A tryptophan sits in a loop of the target, a Bro-N domain-containing protein, close to a helical stretch rich in methionine and glutamate. Around it lies a patch that mixes nonpolar side chains, charged groups and exposed backbone. The binder modelled against this patch is a nanobody (VHH).

Target sequence: MWPAWFPASCPPTDAVPASGVFYRLAANNPPVEEDFRSWMEEEMLGLRRRTWSVGRDCQASACSVFDDEAEVLRLREASGATRSRSVVSGDITGSGVMKHTPSGRNASHHSWWRPLNDTAWTRFA

Starting nanobody: QVQLQESGGGLVQAGGSLRLSCAVSGINADLGVAYWYRQAPGKQRELVAIIGVLGSTNYADSAKGRFTISRDNTKNTVYLQMDNLKPEDTAVYYCNARNLFGNYWGQGTQVTVSS

All structures and outcomes here are computed predictions, plausible but untested by experiment. Residues are numbered sequentially along each chain, not by an antibody convention. Each variant is built on and compared with the template, the best design so far.

## Variant 1: T57S and R98K

In the binder, T57 of CDR2 only grazes target T51, while R98 of CDR3 rests against target P7 and forms a salt bridge with target D57. Together, T57S and R98K are predicted to preserve affinity, and the template stays as it is. Lysine keeps both of arginine's contacts and reaches target M40, while serine remains peripheral. Either positive side chain appears able to pair with the aspartate.

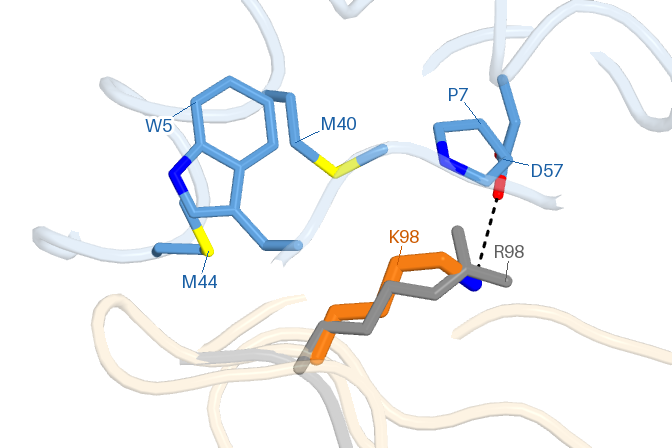
R98K beside target W5, P7, M40, M44 and D57, with the old side chain gray, the new one orange and target residues blue. Here and below, any dashes link polar atoms that lie close in one sampled model; the description keeps to bonds found in a majority of the models.

## Variant 2: V33I

V33I adds one carbon to a CDR1 residue lying against target E43 and M44. In the model, this variant is about as good a binder as the template and is not retained. Isoleucine reaches target M40 and W52 as well, but among other shifts, binder L100 loses target M44. The gains and the loss may offset each other.

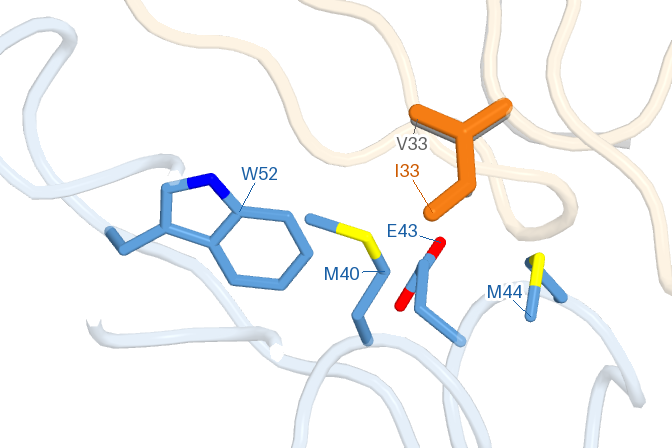
V33I with target M40, E43, M44 and W52.

## Variant 3: N103H

N103H replaces a CDR3 asparagine that hydrogen-bonds to the backbone of target F6. Predicted binding moves downward, and the template keeps N103. The variant cannot be placed on the target with confidence, so its contacts are unknown. The larger histidine ring may be unable to reproduce the geometry of the amide's bond.

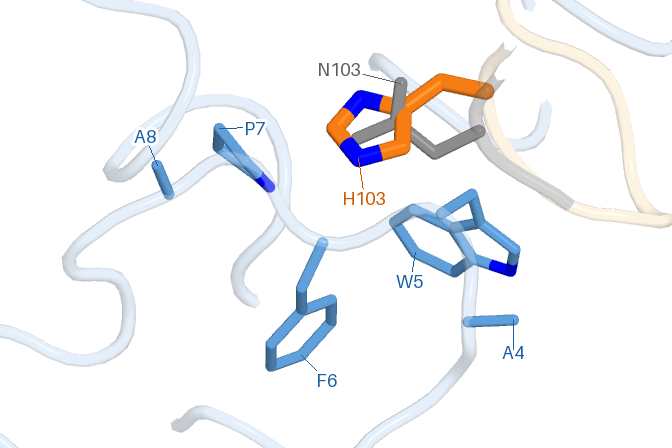
N103H alongside target A4, W5, F6, P7 and A8.

## Variant 4: L54I and N58M

In CDR2, L54 touches target G46 and R49, while N58 lies against target W52 and hydrogen-bonds to its backbone. L54I with N58M is predicted to render the binder less potent, and both are dropped. No reliable arrangement of the complex emerges. Methionine lacks asparagine's hydrogen-bonding amide, and isoleucine branches closer to the backbone than leucine, so either substitution could be responsible.

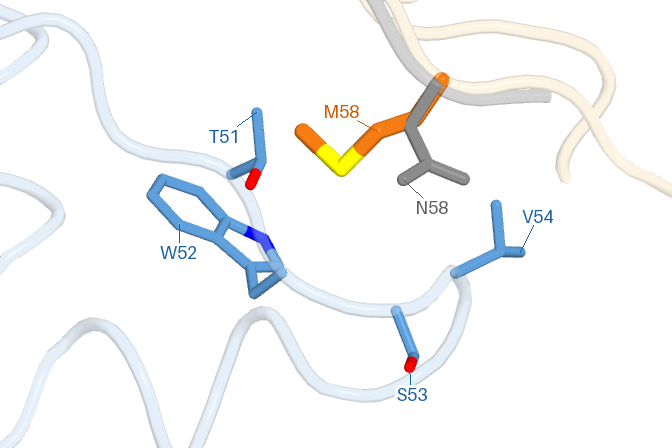
N58M near target T51, W52, S53 and V54.

## Variant 5: L100F and F101H

L100F and F101H alter neighbours in CDR3, where L100 meets target M44 and L45 and F101 only brushes target A4. The variant is expected to gain affinity and becomes the template. F100 keeps both contacts and adds target E41, H101 stays marginal, and binder N103 now touches target W5. A broad aromatic ring plausibly covers the helix better, although this pair cannot separate the two substitutions.

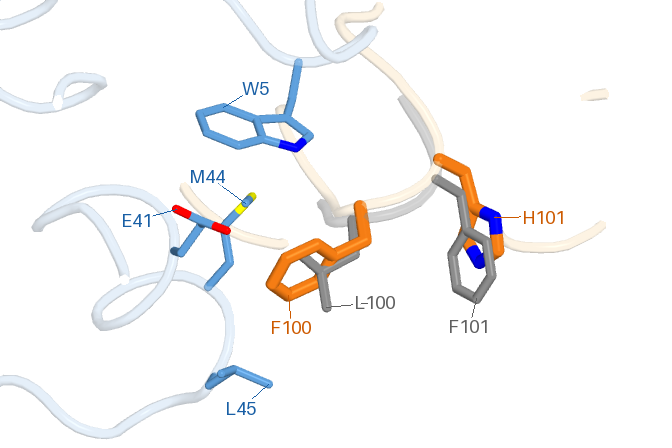
L100F and F101H with target W5, E41, M44 and L45.

## Variant 6: V53S and S56W

Binder V53 contacts target M44 and G46, and its backbone bonds to target E43. Binder S56 touches target R50 and bonds to the backbone of target T51. Checked in silico, V53S with S56W looks like a downgrade, and neither is kept.

S53 adds a hydrogen bond to the backbone of target E43 but gives up valine's packing. W56 leans on target R49 without serine's bond, and binder N58 loses its packing against target W52 and S53. Lost nonpolar contact, added bulk or both may unsettle CDR2.

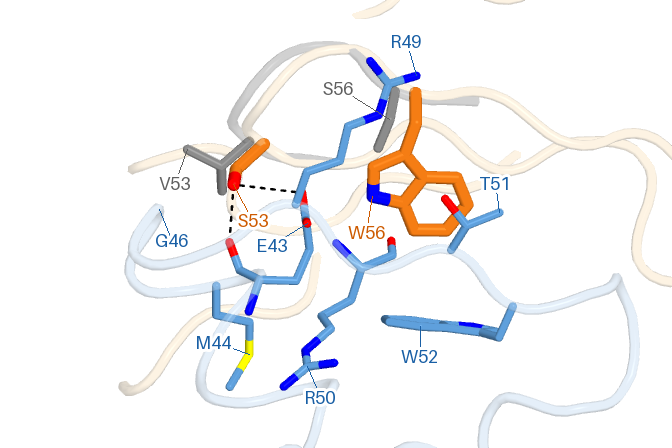
V53S and S56W among target E43, M44, G46, R49, R50, T51 and W52.

## Variant 7: V33I

V33I returns, now on a template carrying F100 and H101, with valine again touching target E43 and M44. This time it is predicted to enhance affinity and is carried forward. Isoleucine adds target W52, spanning helix and loop, and binder R98 gains a bond to the backbone of target W5. Unlike in variant 2, binder position 100 loses no contact, suggesting that the value of the extra carbon depends on its surroundings.

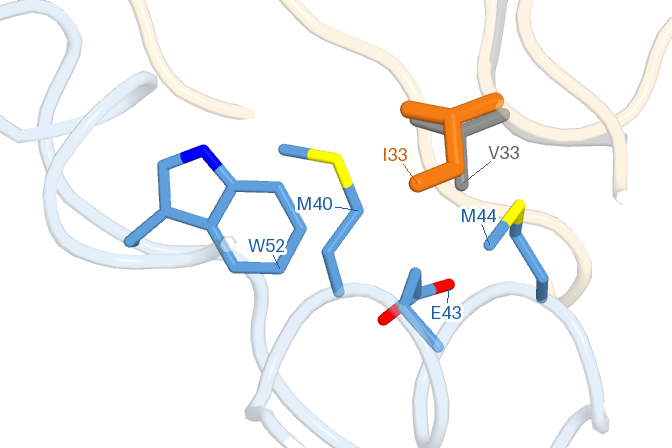
V33I beside target M40, E43, M44 and W52.

## Variant 8: R98I

Binder R98 now touches target W5, P7 and M40, bonds to the W5 backbone and pairs with target D57. The R98I variant is a worse binder in the model, so arginine stays. Isoleucine retains only the packing against target W5, and binder Y35 also loses its hydrogen bond to target D57. Since lysine is tolerated in variant 1, length and positive charge seem to be what this position needs.

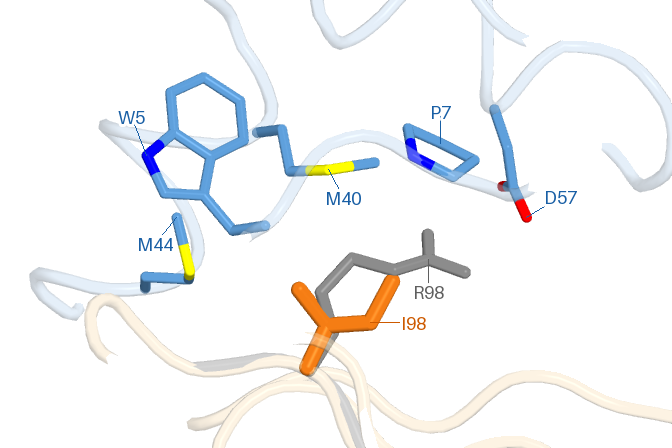
R98I with target W5, P7, M40, M44 and D57.

## Variant 9: I33F and L54I

I33F enlarges the binder residue nestled against target E43, M44 and W52, while L54I reshapes the one touching target G46. Predicted binding moves sharply downward, and the template is unchanged. The model gives no dependable placement from which to read contacts. Phenylalanine may overfill the space between helix and loop, but L54I also appears in the unfavorable variant 4 and could share the blame.

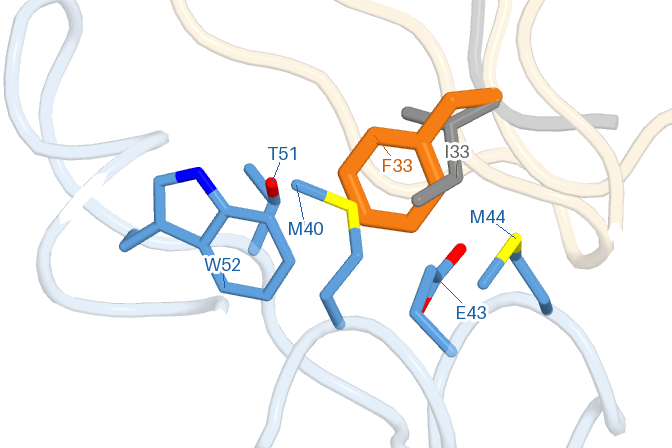
I33F near target M40, E43, M44, T51 and W52.

## Variant 10: F100L

F100L restores the original leucine where the binder's ring covers target E41, M44 and L45, leaving H101 in place. The reversal is computed to make the binder less potent, so F100 remains. Leucine trades target E41 for W5, and despite some gains elsewhere, binder S56 and R98 each lose a bond to the target backbone. This isolates position 100 and supports a contribution from the ring in variant 5.

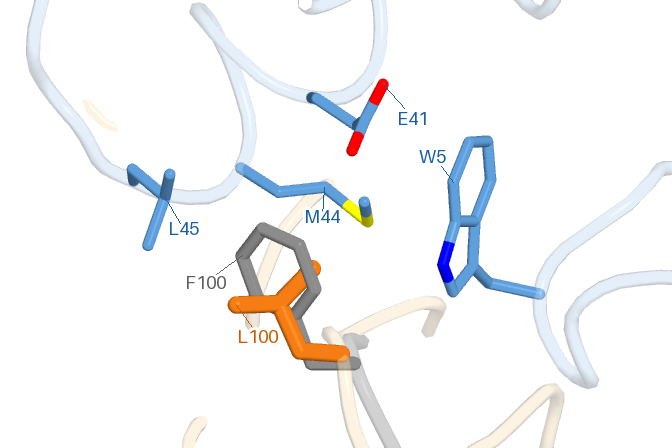
F100L with target W5, E41, M44 and L45.

## Variant 11: S56R

S56R puts a long, charged side chain where serine touches target R50 and bonds to the backbone of target T51. The variant is expected to lose affinity and is set aside. Arginine bonds to the backbone of target R49 instead, while binder I33 and N58 both lose their packing against target W52. As in variant 6, a large residue here may ease the binder away from the tryptophan.

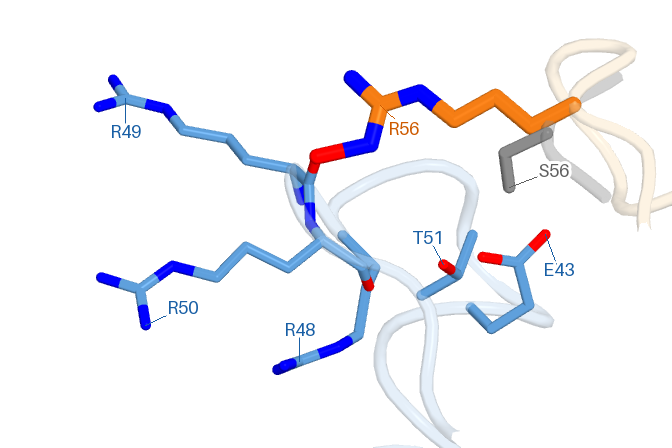
S56R among target E43, R48, R49, R50 and T51.

## Variant 12: Y59V

Y59V shrinks a CDR2 residue that scarcely reaches target V54. In silico, it looks like an upgrade, and it joins the template. Valine is just as peripheral, but neighbouring binder A60 now meets target V54, while binder R98 loses its bond to the backbone of target W5. Removing the ring may let the framework settle closer, though the contacts do not clearly explain the gain.

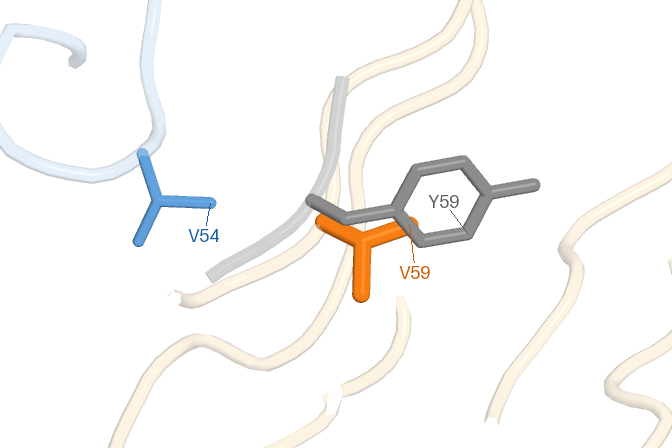
Y59V beside target V54.

## Variant 13: I51H and N58T

Binder I51 makes only glancing contact with target T51. Binder N58 hydrogen-bonds to target T51 and the W52 backbone, and rests against target W52 and S53. I51H with N58T is predicted to reduce affinity, and neither is adopted.

H51 has no consistent target contact, while T58 keeps all of asparagine's contacts except the bond to target T51. Binder S56 also shifts its bond from the backbone of target T51 to that of R50. A looser hold on that threonine may matter, or histidine may disturb the nanobody's own packing.

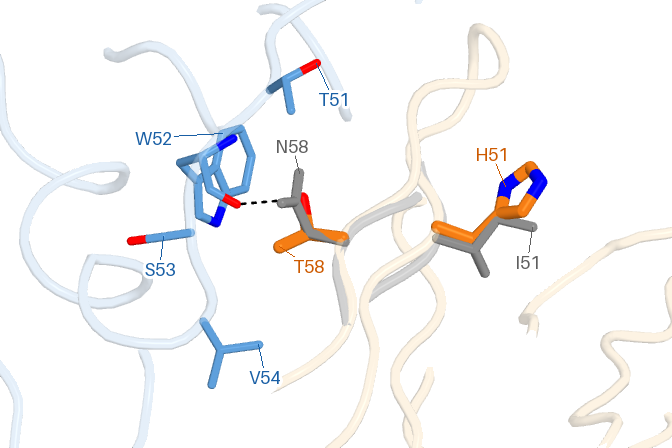
N58T and I51H with target T51, W52, S53 and V54.

## Variant 14: L54E

L54E introduces a negative charge where the binder's leucine lies against target G46. The variant is modelled as a worse binder than the template, so leucine stays. Glutamate still touches the glycine but forms no salt bridge with nearby target R48 or R49, and binder R98 loses target W5. The likely cost is partly stripping water from a charge without giving it a partner.

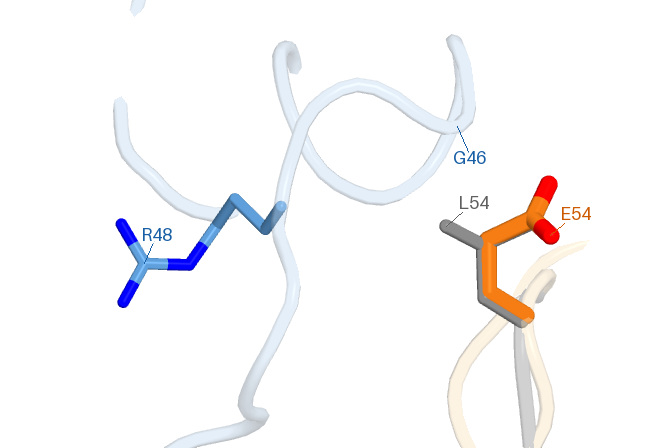
L54E near target G46 and R48.

## Variant 15: A34L and L54F

A34L alters a CDR1 residue with no persistent target contact, and L54F enlarges the leucine touching target G46. Per the model, binding moves upward, and both enter the template.

L34 still makes no steady contact. F54 spreads across target E43, G46, R48 and R49, with backbone hydrogen bonds to E43 and R49, and binder S56 moves its bond from target T51 to R49. An aromatic face suits the flat surface of glycine and the long arginine side chains, making F54 the likelier cause, although an indirect effect of L34 remains possible.

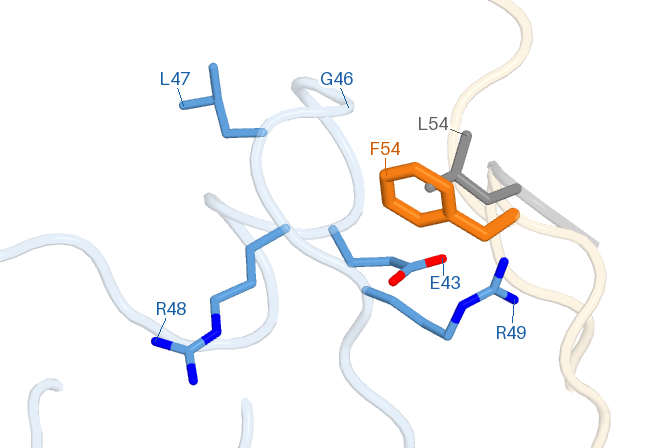
L54F with target E43, G46, L47, R48 and R49.

## Variant 16: V53L

V53L lengthens a CDR2 residue that fits against target E43 and M44 and bonds to E43 through its backbone. The substitution is predicted to render the binder less potent, and valine is retained. Leucine keeps the backbone bond but loses both packing contacts. Serine also loses packing here in variant 6, suggesting a need for valine's compact nonpolar shape.

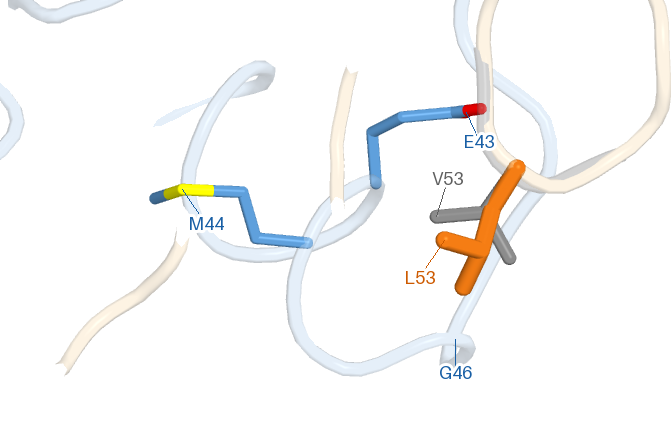
V53L beside target E43, M44 and G46.

## What the target asks of a binder

The best design is variant 15, which carries V33I, A34L, L54F, Y59V, L100F and F101H. It is predicted to bind far better than the starting nanobody, and its interface is modelled with confidence.

Final nanobody: QVQLQESGGGLVQAGGSLRLSCAVSGINADLGILYWYRQAPGKQRELVAIIGVFGSTNVADSAKGRFTISRDNTKNTVYLQMDNLKPEDTAVYYCNARNFHGNYWGQGTQVTVSS

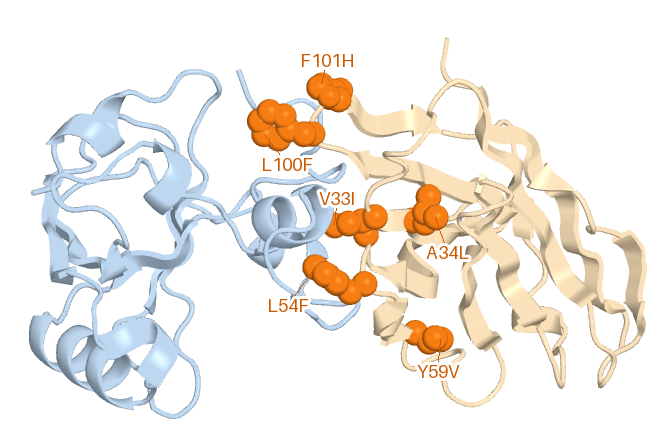
The whole final complex, with the target pale blue, the binder pale orange and side chains that differ from the start as orange spheres.

The predictions favor well-fitted nonpolar side chains over the target's helix and adjoining loop. Isoleucine at binder position 33 links target E43 and M44 to W52, and valine at 53 sits against the same helix. Phenylalanine at binder position 100 meets target L45, and another at 54, tested only together with L34, covers the loop around target G46.

They also favor keeping the polar anchors. Binder position 98 calls for a long, positive side chain to pair with target D57, supported by binder Y35. The binder's small S56 bonds to target R49, and its asparagines at 58 and 103 bond to the backbones of target W52 and F6, respectively. Binder L47, I50 and A60 gather around target V54, with valine preferred to tyrosine at nearby binder position 59.

The predictions weigh against bulk at binder position 56, glutamate at 54, leucine at 53 or 100, isoleucine at 98 and histidine at 103. Phenylalanine at 33, histidine at 51, serine at 53, isoleucine at 54 and replacements for N58 also warrant caution, although each appears only alongside another substitution.